Substitutions in an antibody Fv against a biotin-lipoyl like domain

The target is a membrane fusion protein biotin-lipoyl like domain-containing protein from Bacillaceae; the sequence shown may be just one domain of it. The site is built mostly from loops, with a few strand residues among them.

Target sequence: MYFDVVLSPFYGEIERVSIKGESRIYEWEPLFTIKTADGMVKTIQTGISGEIQSLEVQEGDQVIPGMVLAYVKEDLFATGTE

Starting Fv: VH: QVQLQESGPGLVKPSETLSLTCTVSGGSFSFRYNSAGWIRQPPGKGLEWIGSIINGEYTFYNPSLKSRVTISVDTSKNQFSLKMNSMTAADTAVYYCARYANGDPDDEVGGRFFYTYYWGQGTLVTVSS VL: QSALTQPPSVSGAPGQRVAISCTGSSAFTEYGPPVHWYQQLPRTAPKLLIYGNNKRPSGVPDRFSGSQSGTSASLVITGLQPEDEADYFCQSLDVNISSLVFGTGTKVTVL

Predicted complex (target, then binder):
Amino acid sequence: MYFDVVLSPFYGEIERVSIKGESRIYEWEPLFTIKTADGMVKTIQTGISGEIQSLEVQEGDQVIPGMVLAYVKEDLFATGTE
Amino acid sequence: QVQLQESGPGLVKPSETLSLTCTVSGGSFSFRYNSAGWIRQPPGKGLEWIGSIINGEYTFYNPSLKSRVTISVDTSKNQFSLKMNSMTAADTAVYYCARYANGDPDDEVGGRFFYTYYWGQGTLVTVSS
Amino acid sequence: QSALTQPPSVSGAPGQRVAISCTGSSAFTEYGPPVHWYQQLPRTAPKLLIYGNNKRPSGVPDRFSGSQSGTSASLVITGLQPEDEADYFCQSLDVNISSLVFGTGTKVTVL
Repeated sequence: MYFDVVLSPFYGEIERVSIKGESRIYEWEPLFTIKTADGMVKTIQTGISGEIQSLEVQEGDQVIPGMVLAYVKEDLFATGTE
Repeated sequence: QVQLQESGPGLVKPSETLSLTCTVSGGSFSFRYNSAGWIRQPPGKGLEWIGSIINGEYTFYNPSLKSRVTISVDTSKNQFSLKMNSMTAADTAVYYCARYANGDPDDEVGGRFFYTYYWGQGTLVTVSS
Repeated sequence: QSALTQPPSVSGAPGQRVAISCTGSSAFTEYGPPVHWYQQLPRTAPKLLIYGNNKRPSGVPDRFSGSQSGTSASLVITGLQPEDEADYFCQSLDVNISSLVFGTGTKVTVL
């Protein structure tokens, strides 16, 4: 069985983790911020709602594109499939 | 089991554009939850990453190739493609498509760092007049 | 940009231990880019052997192990077998150019 994943789209460093392990997330809730090499801070959001199965990163971690930030069990009632 | 199949011409003339397609079949696959990419290997030499497409949306390219490479997806056909302009003899290589696993708790592999899990058989592309 | 540096070849007799180094321009650290390893048998596509520095996917024997320390990563093969004769490549991220890079490759010969 696949879990849904929240991926980093950027190279950078995790600045803030706004979620906790084994907690709920809601569509478009801010989940993480990533500070990129140019000094910009990028907010990570997703259209997925559900429960965090595991949180894979902490503040200060270096991230790259395609890196898993969290595993999520998606709600059956989520709008739209992606 | 997920399978990858490269298709496209085996011969390209100098200065022309290479166009390759990778078809993903077998099992459950979604570009939404996967990364896909292209790697090449000149005969008798090492591997060179060309570029990747993440979540079917974000493209990242090898800086030395970026000016002439485009990777795109066709989600309705479970296909992704490589276009490489201005081919030269130095571009002669076996071209592999590959899928980067995001971690699959049921299949064996998890973690926060991406890697390649499934590779196509490769297709030789020769650049010759 | 540069590739990760590997020895061109290593060899060992059946049953022996061989190690392959992989060195990059940046220090490999606990929080830095991971190192992955691929095995490429003659005339075949590469196969993932080790990911995330030291993890084995299902189906890879435990005689293959990976580690990372300082500026270097290592793949170790214990109990070397004839079928291990192949090319081995490391892969990581070069953070200075934001590029995935492969190692130069190591041919393992089983004597």

No binding experiment supports what follows: structures and outcomes alike are predictions. Binder residues are marked HC (heavy chain) or LC (light chain), and unmarked residues are the target's. Numbering is sequential along each chain. Each mutant is made from, and compared with, the working design, the best so far.

1. What does HC p.Arg112Pro + p.Phe113Pro do in CDR-H3? Result: The mutant ranks lower, with no reliable binding pose. In the starting design, HC Arg112 forms a salt bridge with Asp61 and hydrogen bonds to the backbones of Glu56 and Val68, and both replaced residues rest on Met67. Proline has neither a charge nor a backbone NH, so it probably cannot sustain this network.

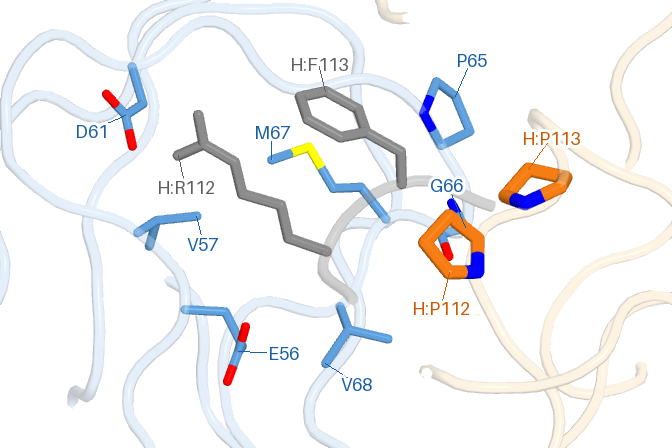
HC p.Arg112Pro + p.Phe113Pro overlaid on the earlier pose near Glu56, Asp61, Met67 and Val68, with old side chains gray, new ones orange and target residues blue. Each close-up shows one of several predicted models, with close polar atoms joined by dashes; only those that persist from model to model count as bonds in the text.

2. How does HC p.Phe113Tyr fare alone? Result: The calculation disfavors it. HC Phe113 lies against Met67, whereas the tyrosine mutant cannot be placed with confidence. The only addition is a hydroxyl, which may lack room or a polar partner beside the greasy methionine.

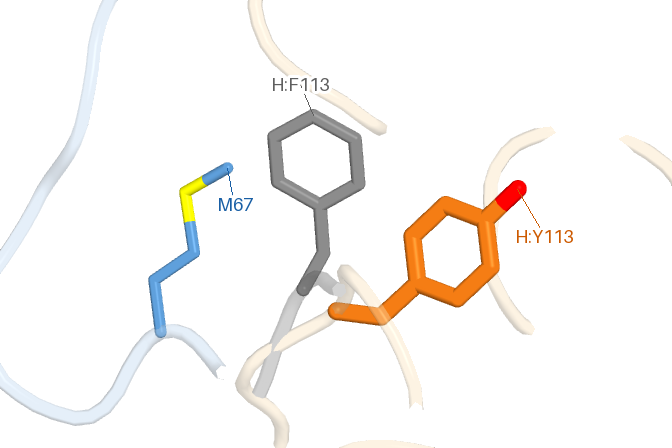
HC p.Phe113Tyr overlaid on the earlier pose beside Met67.

3. What follows from HC p.Arg32Leu + p.Tyr58Arg + p.Gly110Glu, one substitution in each heavy-chain CDR? Result: It ranks lower, and its pose is uncertain. Leucine cannot make the side-chain hydrogen bond of HC Arg32 to Thr46, and arginine removes the ring that HC Tyr58 sets against Pro9. HC Gly110 only grazes Tyr71. Any of the three could be responsible.

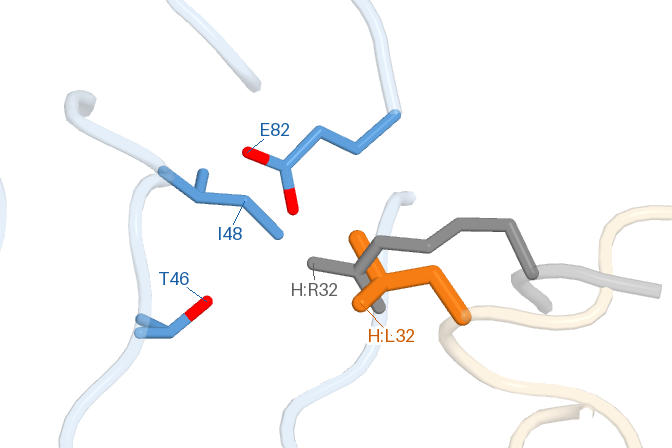
HC p.Arg32Leu overlaid on the earlier pose near Thr46, Ile48 and Glu82.

4. What about HC p.Arg112Lys + p.Phe113Gly + p.Phe114Val in CDR-H3? Result: This mutant is disfavored, and no dependable pose emerges. Lysine keeps the charge of HC Arg112 but offers fewer hydrogen-bonding groups, while the rings covering Met67 and Gly66 both disappear. These losses plausibly add up, though their shares are unknown.

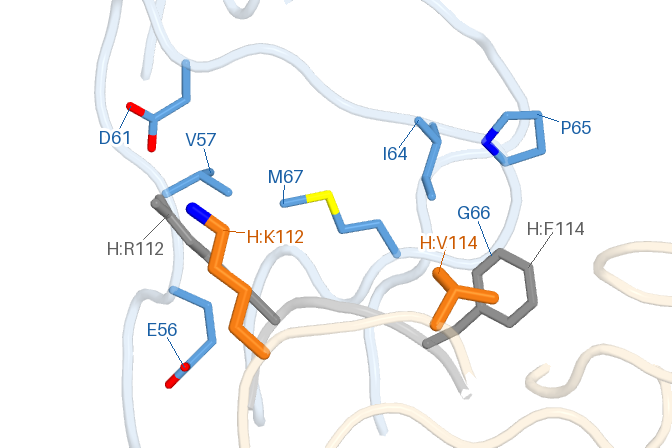
HC p.Arg112Lys + p.Phe114Val near Glu56, Asp61, Gly66 and Met67.

5. Where does HC p.Phe114Met + LC p.Leu93Arg rank, with changes in both CDR3 loops? Result: Lower than the working design, and without a convincing pose. The original residues pack against Gly66 and Ile64, respectively. A charge beside the nonpolar Ile64 may be costly, but the methionine could also contribute.

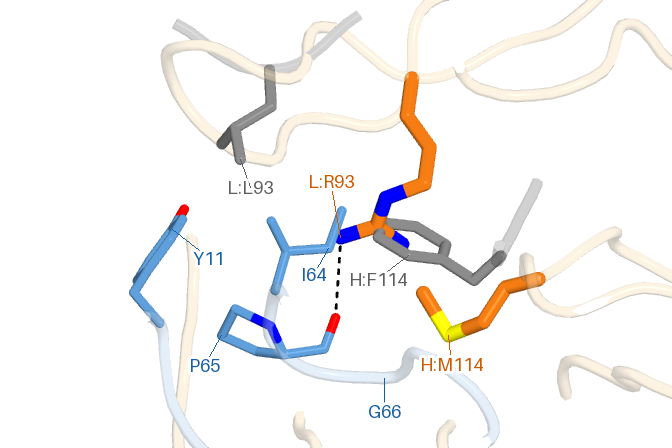
HC p.Phe114Met + LC p.Leu93Arg near Ile64, Pro65 and Gly66.

6. What happens with HC p.Gly111His in CDR-H3? Result: The calculation disfavors the mutant and cannot settle on a pose. The backbone of HC Gly111 hydrogen bonds to Tyr71. A side chain here may crowd that close approach or restrict a loop shape that glycine allows.

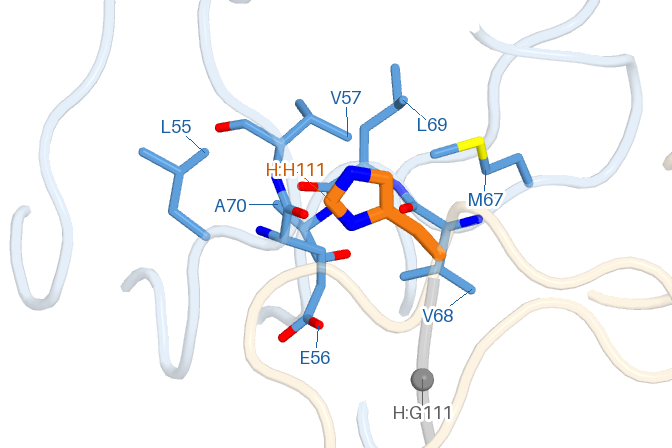
HC p.Gly111His overlaid on the earlier pose near Glu56, Met67 and Val68.

7. Does HC p.Asp106Ser, also in CDR-H3, change anything? Result: It ranks about level and is not kept. Neither aspartate nor serine makes lasting contact with the target, which probably explains why removing the charge matters so little.

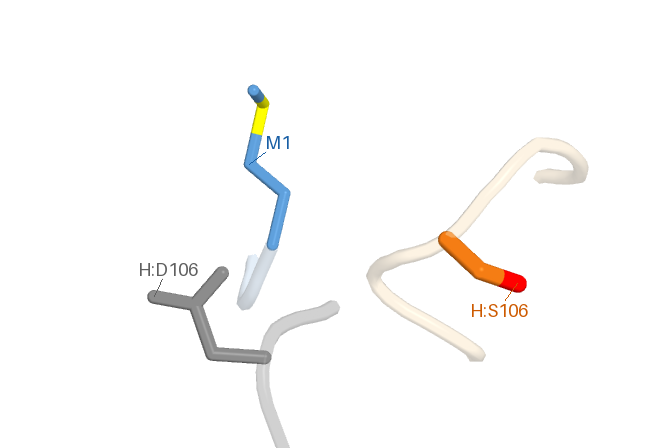
HC p.Asp106Ser near Met1, with the earlier binder overlaid on the new pose.

8. How does HC p.Gly111Val compare with the working design? Result: It ranks lower, with no trustworthy pose. Valine branches right beside the backbone that bonds to Tyr71. Since it shares little chemistry with histidine, the likely common problem is the loss of glycine's small size or flexibility.

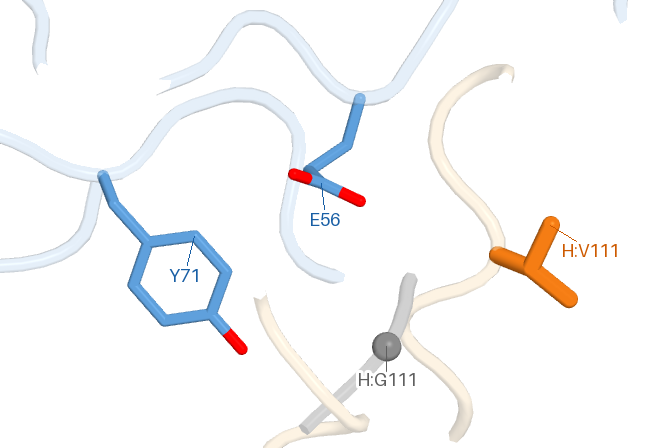
HC p.Gly111Val overlaid on the earlier pose near Glu56 and Tyr71.

9. What does LC p.Val95Ile + p.Ser98Glu do in CDR-L3? Result: The pair is favored and enters the working design. LC Ser98 only brushes Tyr11, but the longer glutamate packs against it and adds a hydrogen bond through its own backbone. LC position 95 has no stable contact either way. Elsewhere, HC Tyr58 gains Phe10 and the HC Gly103 backbone bonds to Tyr71, while HC Phe113 leaves Met67. Closer engagement of Tyr11 may explain the gain, although neither substitution is tested alone.

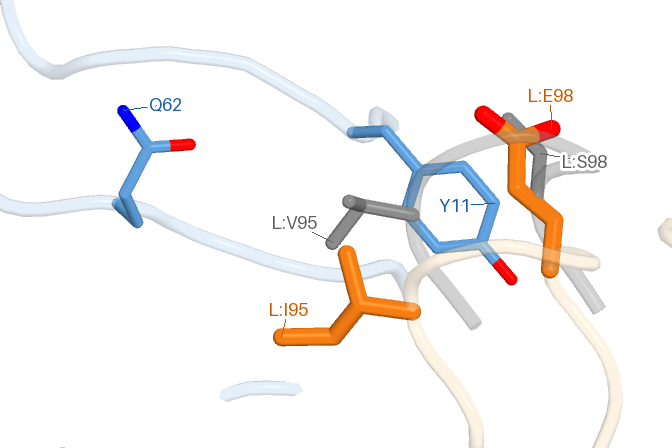
LC p.Val95Ile + p.Ser98Glu near Tyr11 and Gln62.

10. How does HC p.Gly111His fare in this new background? Result: It ranks lower. The glycine backbone here bonds to both Glu56 and Tyr71. Histidine keeps the Tyr71 bond, reaches Glu56 with its side chain instead and packs on both; HC Phe60 also meets Tyr11, and HC Phe113 regains Met67. These richer contacts do not explain the outcome, which may reflect strain in the loop.

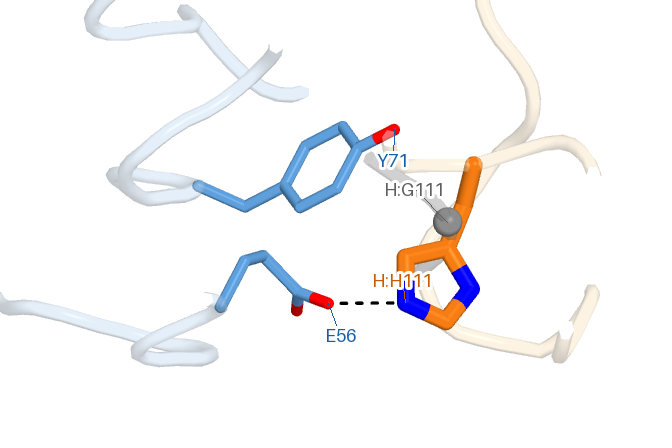
HC p.Gly111His beside Glu56 and Tyr71.

11. What is the effect of HC p.Gly110Ser + p.Arg112Gly + LC p.Leu93Val, in the two CDR3 loops? Result: The calculation strongly disfavors it. HC Ser110 keeps the backbone bond to Tyr71, and LC Val93 still meets Ile64. HC Gly112, however, gives up arginine's links to Glu56, Asp61 and Val68 and hardly reaches Met67. The pose shifts: HC Tyr33 trades Ile48 packing for a hydrogen bond to Asp4, HC Tyr58 loses Phe10, and HC Gly103 loses Tyr71. Removing the arginine is the likeliest cause, but it is not isolated.

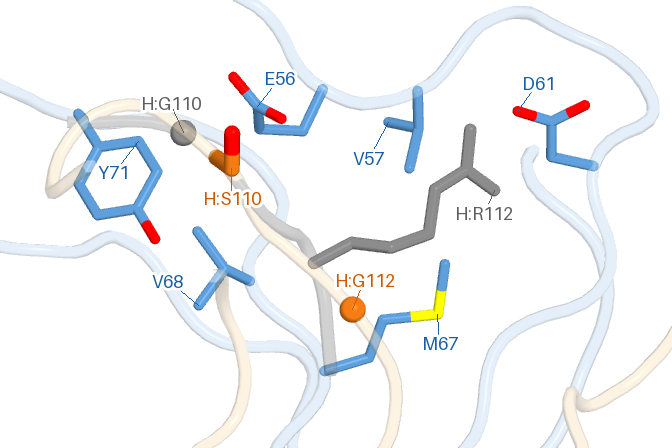
HC p.Gly110Ser + p.Arg112Gly near Glu56, Asp61, Met67, Val68 and Tyr71.

12. What comes of HC p.Asn102Met in CDR-H3? Result: The mutant ranks lower. Asparagine packs against Val68, whereas methionine settles on Leu7. HC Ile54 loses Gly66, and the bond from HC Gly103 to Tyr71 breaks. The longer, nonpolar side chain seems to win its new contact by disturbing its neighbors.

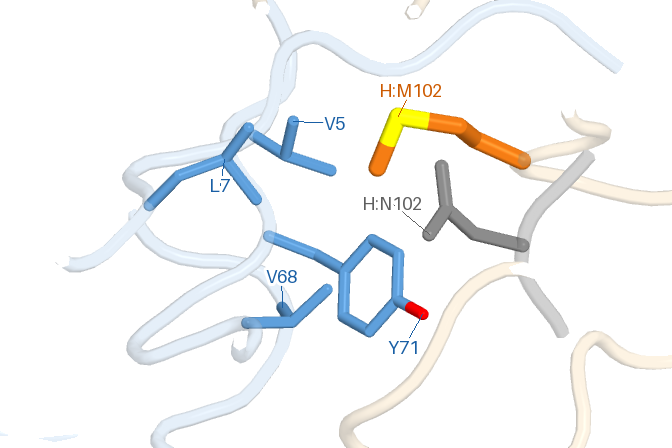
HC p.Asn102Met near Val5, Leu7, Val68 and Tyr71, with the earlier binder overlaid on the new pose.

13. And HC p.Tyr33Lys + p.Tyr58Arg + p.Gly110Leu, across the three heavy-chain CDRs? Result: It ranks far lower and has no credible pose. In the working design, HC Tyr33 covers Asp4 and Ile48, HC Tyr58 covers Pro9 and Phe10, and the HC Gly110 backbone bonds to Tyr71. Flexible cations are probably poor stand-ins for rings on these largely nonpolar patches, and leucine may add crowding.

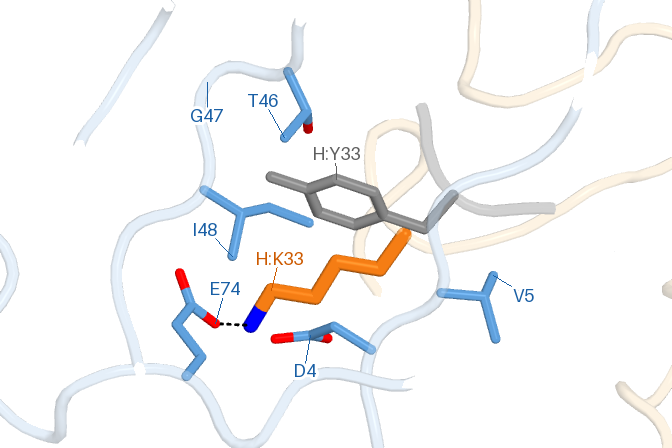
HC p.Tyr33Lys near Asp4, Thr46 and Ile48.

14. What does HC p.Phe60Tyr do in CDR-H2? Result: Favored by the calculation, it becomes the working design. Tyrosine keeps phenylalanine's contact with Pro65, adds packing on Tyr11 and hydrogen bonds to the Pro9 backbone. HC Asn102 also bonds to the Gly66 backbone, and LC Ile95 reaches Tyr11. This is the same chemical change as in mutant 2, but here the hydroxyl has a partner, which likely accounts for the benefit.

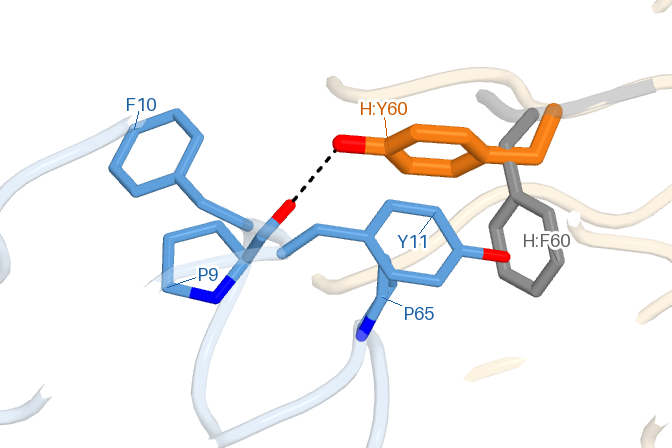
HC p.Phe60Tyr among Pro9, Phe10, Tyr11 and Pro65.

15. How does HC p.Tyr60Leu + p.Arg112Pro fare, spanning CDR-H2 and CDR-H3? Result: It is heavily disfavored, and its pose is unresolved. Leucine lacks the ring and hydroxyl that engage Pro9, Tyr11 and Pro65, while proline removes the arginine that ties together Glu56, Asp61, Met67 and Val68. Two separate anchors appear to be weakened at once.

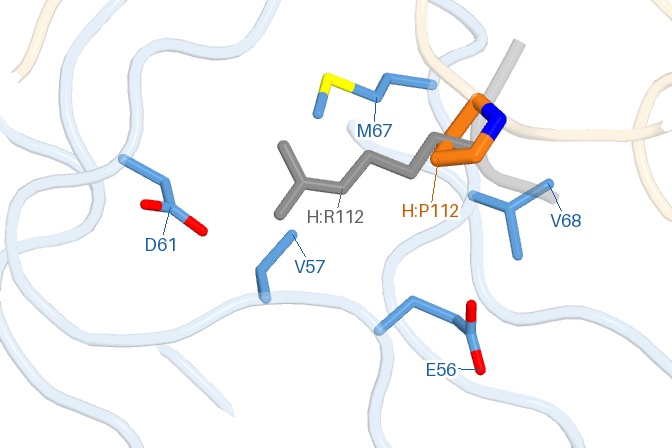
HC p.Arg112Pro near Glu56, Asp61, Met67 and Val68.

16. What happens with HC p.Phe114Pro + LC p.Tyr31Ala + p.Ser99Ala, in CDR-H3, CDR-L1 and CDR-L3? Result: It ranks higher, and all three are carried forward. Proline keeps the packing on Gly66. LC position 31 stays without steady contact, and LC position 99 still only skims Tyr11. HC Pro105 gains Phe3 and Tyr71, while HC Val109 and HC Gly110 release Tyr71 and HC Arg112 loses its Asp61 salt bridge. Proline may set CDR-H3 in a better shape, but the credit cannot be divided.

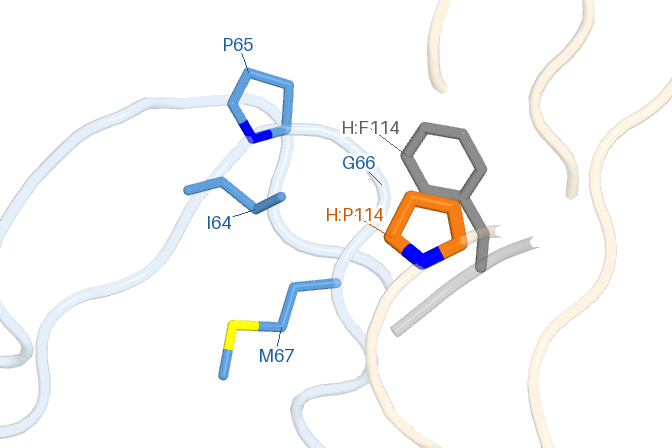
HC p.Phe114Pro near Ile64, Pro65, Gly66 and Met67.

Mutant 16 is the best design overall. It ranks far higher than the start and has a confidently predicted interface. It carries HC p.Phe60Tyr + p.Phe114Pro and LC p.Tyr31Ala + p.Val95Ile + p.Ser98Glu + p.Ser99Ala.

Final Fv: VH: QVQLQESGPGLVKPSETLSLTCTVSGGSFSFRYNSAGWIRQPPGKGLEWIGSIINGEYTYYNPSLKSRVTISVDTSKNQFSLKMNSMTAADTAVYYCARYANGDPDDEVGGRFPYTYYWGQGTLVTVSS VL: QSALTQPPSVSGAPGQRVAISCTGSSAFTEAGPPVHWYQQLPRTAPKLLIYGNNKRPSGVPDRFSGSQSGTSASLVITGLQPEDEADYFCQSLDINIEALVFGTGTKVTVL

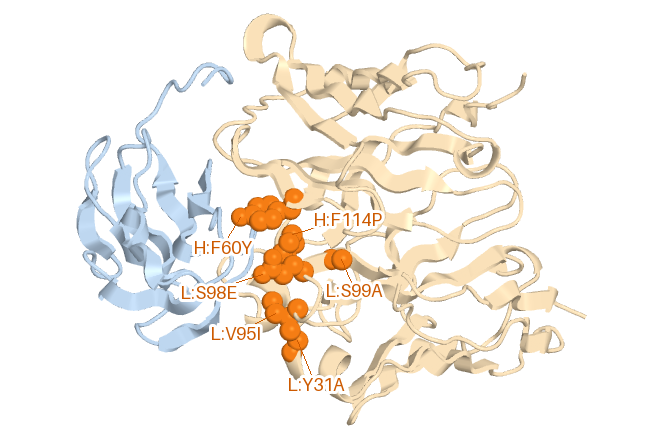
The whole final complex, with the target pale blue, the binder pale orange and side chains that differ from the start as orange spheres.

What does this target want from a binder? The predictions favor nonpolar cover over the loop from Ile64 to Met67, supplied by HC Ile54, HC Phe113, HC Pro114 and LC Leu93. Along Pro9 to Tyr11 they favor rings at HC positions 58 and 60, the latter with a hydroxyl for the target backbone, joined by LC Ile95 and LC Glu98 against Tyr11. In CDR-H1, HC Tyr33 covers Ile48, while HC Arg32 rests on Trp28 and pairs with Glu82.

In CDR-H3, the predictions favor a short polar asparagine at HC position 102, glycine at 111 and arginine at 112, with HC Gly103 and HC Pro105 engaging Tyr71. The arginine's bonds to the Glu56 and Val68 backbones persist, whereas its salt bridge appears dispensable.

The clearest things to avoid, each disfavored alone, are histidine or valine at HC position 111, tyrosine at 113 and methionine at 102. Replacing HC Arg112, or putting positive charges at HC positions 33 and 58 or LC position 93, is also disfavored by the calculation, though the evidence comes only from combined substitutions.